The starting design is an antibody Fv docked against an acyl carrier protein from Comamonadaceae. Its heavy-chain CDR-H2 sits where a target loop runs into a helix, with CDR-H3 and the light chain on the neighbouring helical surface. All structures and binding effects described here are computed, and nothing has been measured.

Target: MSHPQLPTIQRIISESLLIPADRIALENPIAGLHNIDSLSFEMIIVAMEAESGKSIEPENLMPLKTVGDLADLLNKLKQTS

Starting Fv: VH: QVQLQESGPGLVAPSQSLSITCTVSGFSLTSYGVNWVRQPPGKGLEWLGMIDEFGNEVYNSALKSRLSISKDNSKSQVFLKMNSLHTDDTARYYCARLFRRALDYWGQGTTVTVSS VL: DIVLTQSPASLSASVGETVTITCRASGNIGNSLAWYQQKQGKSPQLLVYYANRLADGVPSRFSGSGSGTQYSLKINSLQPDDFGSYYCQHFSKVITFGGGTKLEIK

Predicted starting complex, target first:
């Protein structure tokens, strides 16, 4: 099952957390990712903003629970025109 | 409306322990980290440590051996404990919310005086 | 750890003047720099984050700038209510504060 943003979100998370990209799956809880903390999570968000060219508003951060939620948010940001 | 409120003992004797509670409202402790900062009378701001939204604890290295930060997400409370108090620990103690690498909301602070 | 050096340590200026406070970092900190205002007897209040972004509710006469190791807070058209202390702050793994700048209004 593929997600259009899975390769991109895997790269972003891998670079921010220093973990192998192929260990990152859509069902993974964000809070369960190795090396996750406030700084690395903010690095992920900033990288998603750079990738999409859009700002991510604070209210869009509160519902995020899984890697899939990050991928969905990134996909939505790229589709806004 | 985001609020943080510190509650502490006021006066404490040297060599005893300090416990301060930060009660938060208007946000979840699973979404934002909370930091502890103190200010001795007439002096600048000193960061003590934080507990982040994922439960990671980070401490000022100079104070780490005496500090413990914990939280109860369901009660919206963050706890600071400092052992082996000296008179130099007299200060106003603040809790503050971390957002975008800054402390965007602060409590009013609670004054702790260490005296004998 | 990064050391932040603020200058000047104190400053007096008249209402209506433009003032600039500086913060120098001991190493490159990118945009990880914030500014706070603290009025006497009150909690600090966030003015600027990410070096140049105004916090909500902060008047546009405040502005932050800088990159690398040199950062500035500028206050245009100084108001009587602007007196107090100003602190810069860096966040990485830890938080560090500058030593502060006391602004007195003539």
């Amino acid at each position: 099952m593929s997600h259009p943003q899975l390769p991109t979100i895997q790269r972003i998370i891998s670079e921010s957390l220093l973990i192998p990209a192929d260990r990152i799956a859509l069902e993974n809880p964000i809070a369960g990712l190795h090396n996750i903390d406030s700084l690395s999570f903010e690095m992920i968000i900033v990288a998603m903003e750079a990738e999409s060219g859009k700002s991510i508003e604070p209210e869009n951060l509160m519902p995020l629970k899984t890697v899939g939620d990050l991928a969905d948010l990134l996909n939505k940001l790229k589709q806004t025109s | 409306q985001v609020q943080l409120q510190e509650s502490g003992p006021g006066l404490v004797a040297p060599s005893q322990s300090l416990s301060i509670t930060c009660t938060v409202s208007g946000f979840s402790l699973t979404s934002y980290g909370v930091n502890w900062v103190r200010q001795p009378p007439g002096k600048g701001l000193e960061w003590l440590g934080m507990i982040d939204e994922f439960g990671n604890e980070v401490y000022n290295s100079a104070l780490k051996s005496r500090l413990s930060i914990s939280k109860d997400n369901s009660k919206s409370q963050v706890f600071l404990k400092m052992n082996s108090l000296h008179t130099d620990d007299t200060a106003r103690y603040y809790c503050a919310r971390l957002f975008r690498r800054a402390l965007d909301y602060w409590g009013q602070g609670t004054t702790v005086t260490v005296s004998s | 750890d990064i050391v932040l050096t603020q200058s000047p340590a104190s400053l007096s200026a008249s209402v209506g003047e433009t003032v600039t406070i500086t913060c120098r970092a001991s190493g490159n900190i990118g945009n990880s720099l914030a500014w706070y205002q603290q009025k006497q007897g009150k909690s600090p209040q966030l003015l600027v984050y990410y070096a140049n972004r105004l916090a909500d509710g902060v008047p546009s006469r405040f502005s932050g700038s800088g990159s690398g190791t040199q950062y500035s807070l500028k206050i245009n058209s100084l108001q009587p209510d602007d007196f107090g202390s100003y602190y810069c702050q860096h966040f990485s793994k830890v938080i560090t504060f500058g030593g502060g700048t006391k602004l007195e209004i003539k």

Numbering is sequential along each chain, so it may differ from standard antibody schemes. Heavy-chain F54 nestles among target I30, A31, I36, D37 and F41. Around it, heavy-chain D52 and E53 hydrogen-bond to target S38, and heavy-chain N56 to the backbone of target I36. In CDR-H3, F99 rests on target P58 and R101 forms a salt bridge with target E42. Light-chain Y50 also hydrogen-bonds to E42, and light-chain F91 lies against target L39. Each trial mutates the template, meaning the best design so far.

Trial 1 is heavy-chain R100K, in CDR-H3, and it ranks worse. The arginine only grazes target I56, whereas the lysine forms a salt bridge with target E49. That looks like a gain, so the contacts don't explain the result. Keeping the charge does not make the two interchangeable, since arginine is longer and offers more ways to hydrogen-bond. The template keeps R100.

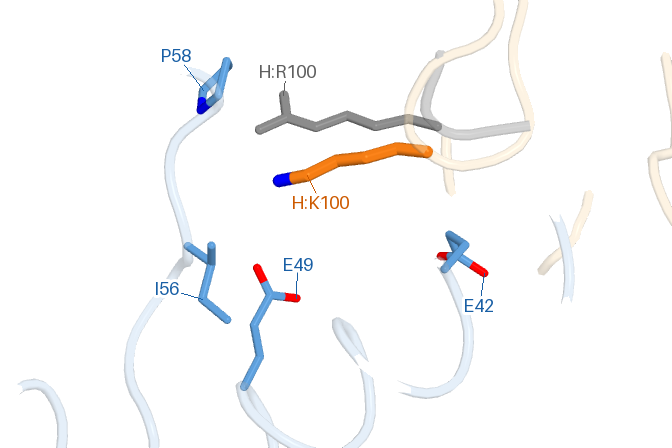
Heavy-chain R100K with target E42, E49, I56 and P58; in the close-ups the old side chain is gray, the new one orange and the target's residues blue. Only one of the repeated predictions is pictured each time, with dashes for its possible hydrogen bonds; only those that persist from model to model count as bonds in the text.

Trial 2, heavy-chain E53Q in CDR-H2, ranks better. The glutamate hydrogen-bonds to target S38 and presses against it, while the glutamine gives that up and just brushes target F41. Elsewhere, heavy-chain Y32 gains a hydrogen bond to the backbone of target P58. The benefit may come from a small resettling of the interface, or from shedding a negative charge near an acidic surface, but the contacts can't separate these. E53Q goes into the template.

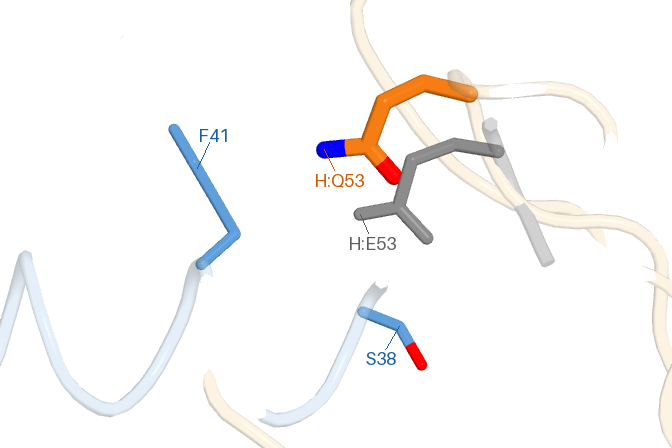
Heavy-chain E53Q with target S38 and F41.

In trial 3, heavy-chain D52G, the predicted effect is strongly negative. This CDR-H2 aspartate sits against target S38 and hydrogen-bonds to its backbone, and with glycine the model cannot place the antibody reliably. S38 lies at the start of a helix, where exposed backbone NH groups are good partners for a carboxylate. Glycine presumably loses that anchor and may loosen the loop as well. D52 stays.

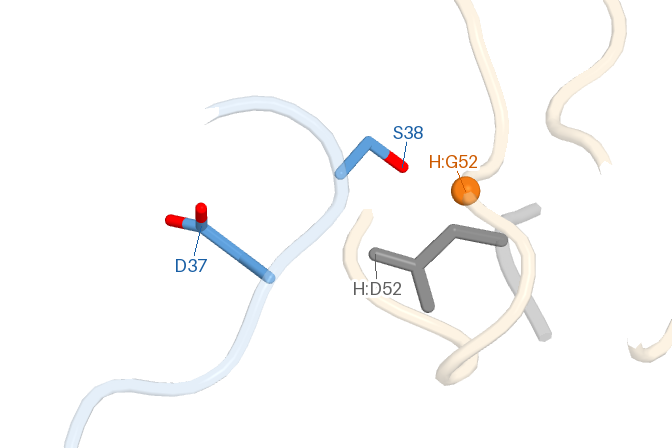
Heavy-chain D52G with target D37 and S38.

Trial 4 is heavy-chain D52H, which is far less likely to bind, by the model. No dependable pose emerges, so there are no new contacts to read. Histidine can accept a hydrogen bond, but its bulkier, mostly neutral ring is probably a poor substitute for a small carboxylate at the target S38 backbone. It is not kept.

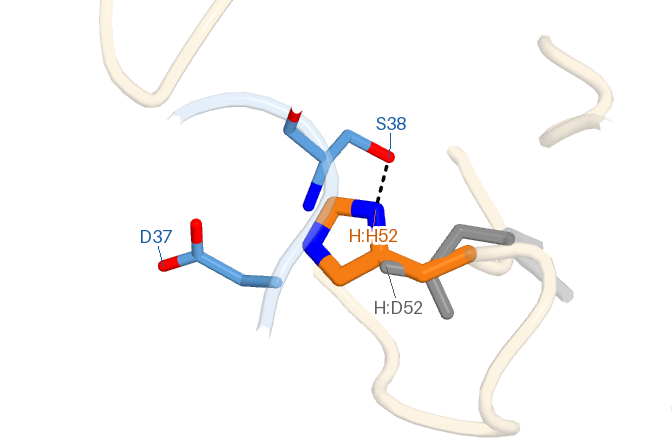
Heavy-chain D52H with target D37 and S38.

Heavy-chain D52F, trial 5, ranks far worse. The docking is again uncertain. A phenylalanine side chain cannot make the aspartate's hydrogen bond to target S38, and its extra nonpolar surface evidently doesn't compensate. The template is unchanged.

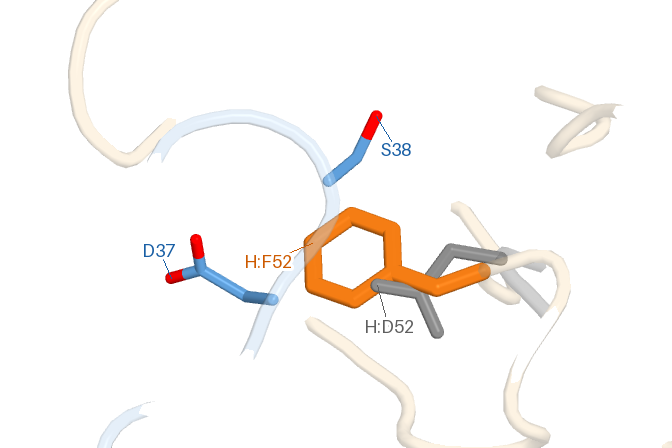
Heavy-chain D52F with target D37 and S38.

Trial 6 makes heavy-chain N56R, also in CDR-H2, and the predicted effect is large and negative. Both asparagine and arginine hydrogen-bond to the backbone of target I36, so the contacts leave the drop unexplained. One possibility is that a long, flexible, charged side chain pays more to hold the same bond than a compact amide does. N56 remains.

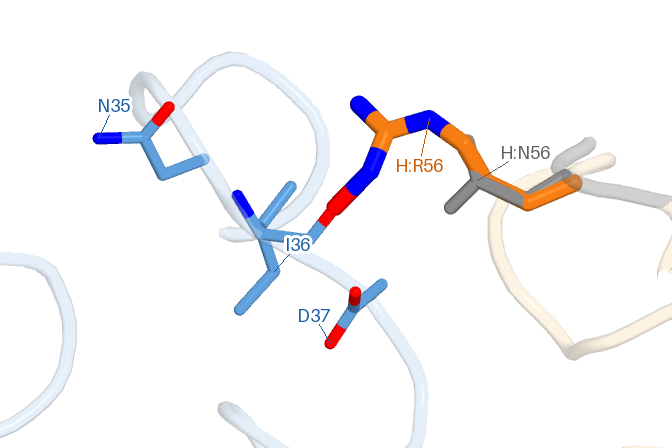
Heavy-chain N56R with target N35, I36 and D37.

With heavy-chain N56E, trial 7, the design ranks far worse. The model finds no pose it trusts. Glutamate lacks the amide NH that asparagine can offer the target I36 backbone, and it would bring a negative charge near target D37. Either could contribute, though failure with both charges suggests that more than electrostatics is involved. The mutation is dropped.

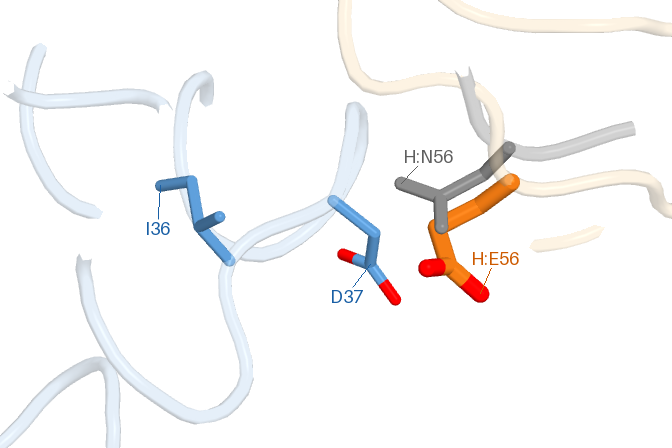
Heavy-chain N56E with target I36 and D37.

Trial 8 is heavy-chain Y32F, in CDR-H1, and it is more likely to bind, by the model. Removing the hydroxyl costs the hydrogen bond to the target P58 backbone, but the ring now lies against target P58, L61 and M62. Heavy-chain S31 also comes into contact with M62. These target side chains form a nonpolar patch, which plausibly gains more from close contact with a plain aromatic ring than from the hydrogen bond. The template now carries E53Q+Y32F.

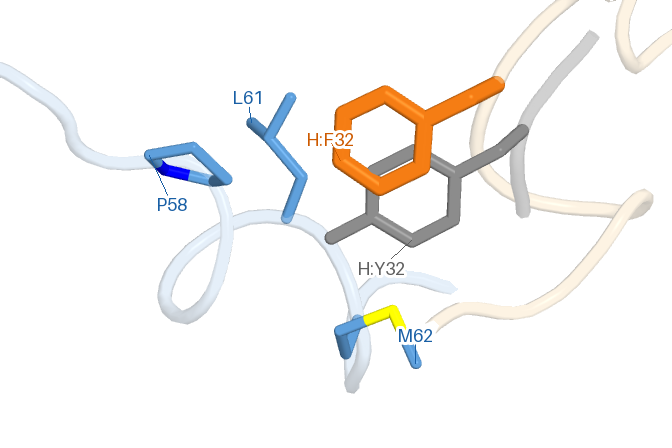
Heavy-chain Y32F with target P58, L61 and M62.

Trial 9, heavy-chain F27L in CDR-H1, ranks about the same. Phenylalanine rests on target M62, while the smaller leucine hardly reaches it. Since weakening this contact costs so little, it is probably peripheral. The template retains F27.

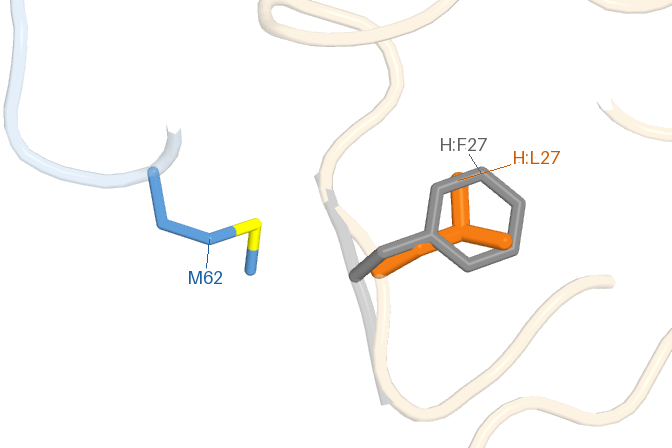
Heavy-chain F27L with target M62.

For trial 10, heavy-chain N56Y, the predicted effect is negative. The hydrogen bond to the target I36 backbone gives way to a ring leaning on target D37, and heavy-chain Q53 picks up contact with target S38. The drop is milder than with arginine or glutamate, so a neutral residue may be easier to accommodate here. Still, every replacement tried is larger than asparagine and ranks below it, which suggests a fit tuned to the short amide. N56 is kept.

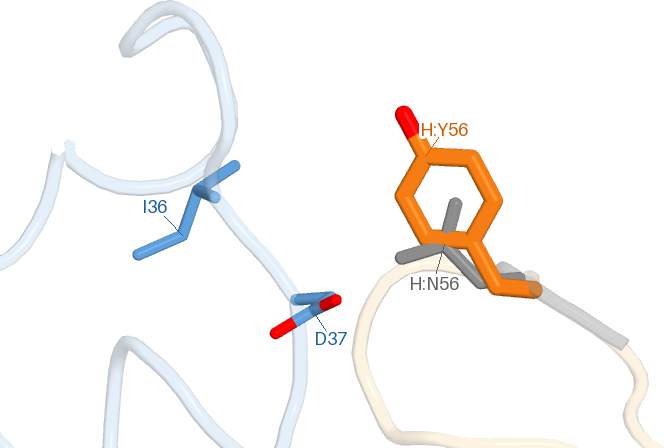
Heavy-chain N56Y with target I36 and D37.

Trial 11 tries heavy-chain D52E, which ranks worse. Glutamate preserves the hydrogen bond to the target S38 backbone, adds one to the serine itself, and touches both S38 and target D37. However, its extra methylene brings the negative charge close to that of D37. Keeping the carboxylate probably explains why it fares better than glycine, histidine or phenylalanine, and the repulsion why it trails aspartate. The template holds on to D52.

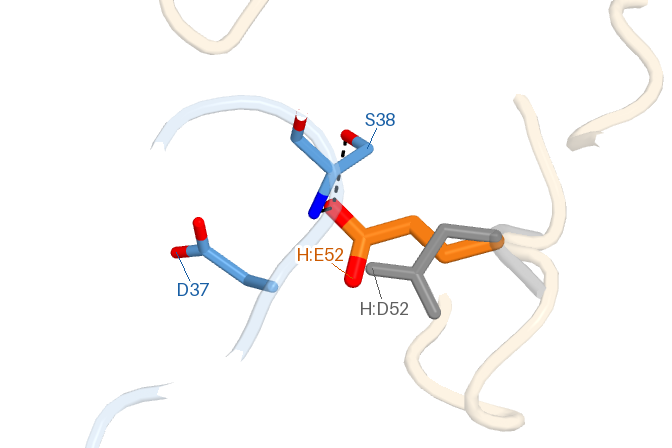
Heavy-chain D52E with target D37 and S38.

In trial 12, light-chain K93R in CDR-L3, the predicted effect is neutral. Either residue forms a salt bridge with target D37, and the arginine also reaches target L39. The charge pair seems equally well served by both, and the added contact brings no clear benefit. K93 stays in place.

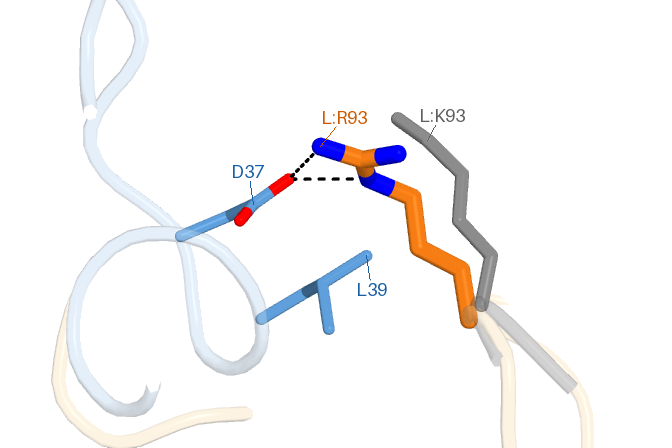
Light-chain K93R with target D37 and L39.

Trial 13, heavy-chain D52L, is much less likely to bind, by the model. The antibody has no reliable placement with this mutation. Leucine is branched much like aspartate but cannot hydrogen-bond through its side chain, so a similar shape appears insufficient at the target S38 backbone. The mutation is discarded.

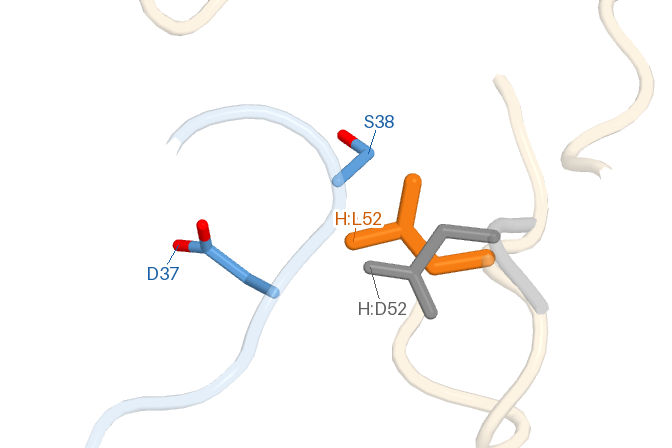
Heavy-chain D52L, laid onto the earlier design's pose, with target D37 and S38.

Trial 14 is the reversion heavy-chain Q53E, and the ranking is essentially unchanged. Glutamine only skims target S38 and F41, while glutamate restores the hydrogen bond and closer contact with S38. This tempers trial 2, because the advantage of glutamine is no longer evident with heavy-chain F32 present. It may have depended on the hydrogen bond that Y32 gained, though that is an inference. Q53 remains in the template.

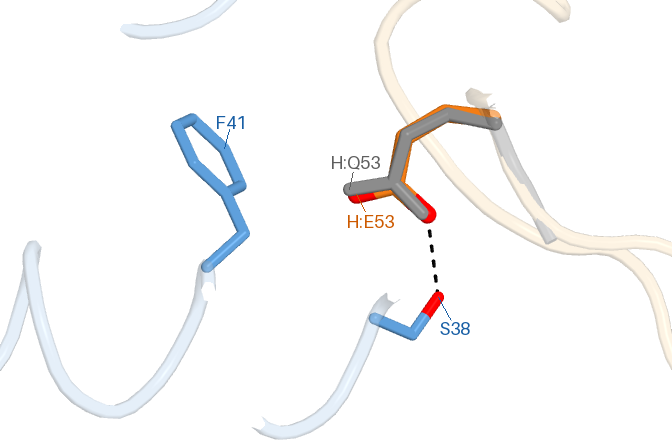
Heavy-chain Q53E with target S38 and F41.

Heavy-chain R101S in CDR-H3 is trial 15, and its predicted effect is positive. Arginine lies against target E42 and forms a salt bridge with it. Serine instead hydrogen-bonds to E42 through both its side chain and its backbone. A small residue may let the loop approach closely enough to hold the carboxylate, without the cost of ordering and desolvating a long charged side chain. R101S joins the template.

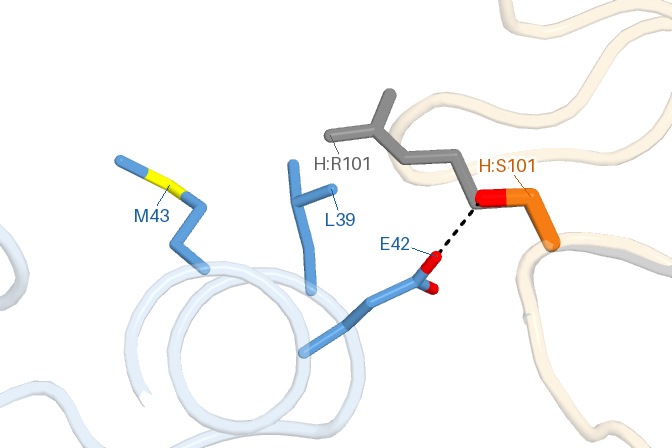
Heavy-chain R101S with target L39, E42 and M43.

Trial 16, heavy-chain S28K in CDR-H1, ranks level with the template. Serine sits against target M62, and lysine makes only glancing contact. The lysine gains no charged partner and probably points toward solvent, as might be expected at the rim of the interface. S28 is retained.

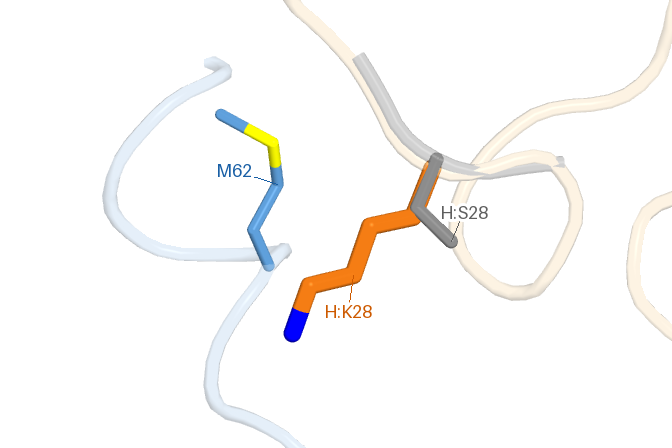
Heavy-chain S28K with target M62.

The best design overall is heavy-chain Y32F+E53Q+R101S with the original light chain. It ranks far better than the start, and its interface is predicted with confidence.

Final Fv: VH: QVQLQESGPGLVAPSQSLSITCTVSGFSLTSFGVNWVRQPPGKGLEWLGMIDQFGNEVYNSALKSRLSISKDNSKSQVFLKMNSLHTDDTARYYCARLFRSALDYWGQGTTVTVSS VL: DIVLTQSPASLSASVGETVTITCRASGNIGNSLAWYQQKQGKSPQLLVYYANRLADGVPSRFSGSGSGTQYSLKINSLQPDDFGSYYCQHFSKVITFGGGTKLEIK

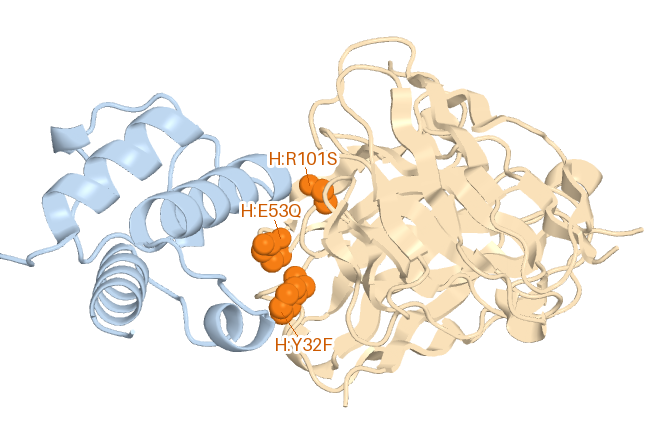
The whole final complex, with the target pale blue, the binder pale orange and the side chains that differ from the start as orange spheres.

For this target, the predictions favor short, well-placed polar side chains against the I36 to S38 segment. That means aspartate at heavy-chain 52 for the S38 backbone and asparagine at heavy-chain 56 for the I36 backbone. Heavy-chain F54 covers the nonpolar surface next to them and light-chain F91 covers target L39, although neither is tested by mutation.

On the target's P58 and L61 patch, the predictions favor phenylalanine over tyrosine at heavy-chain 32, alongside heavy-chain F99. Target E42 is best met by a small hydrogen-bond donor, serine at heavy-chain 101, supported by light-chain Y50. Heavy-chain 100 prefers arginine, which in the final model hydrogen-bonds to the target I56 backbone and pairs with target E57. Light-chain 93 can face target D37 with lysine or arginine, and heavy-chain 27, 28 and 53 tolerate the alternatives tried.

The predictions argue against removing or lengthening the carboxylate at heavy-chain 52, placing larger or charged residues at heavy-chain 56, and swapping heavy-chain R100 for lysine. They also warn against choosing a residue just because it makes a salt bridge: heavy-chain R100K gains one and ranks worse, while R101S gives one up and ranks better.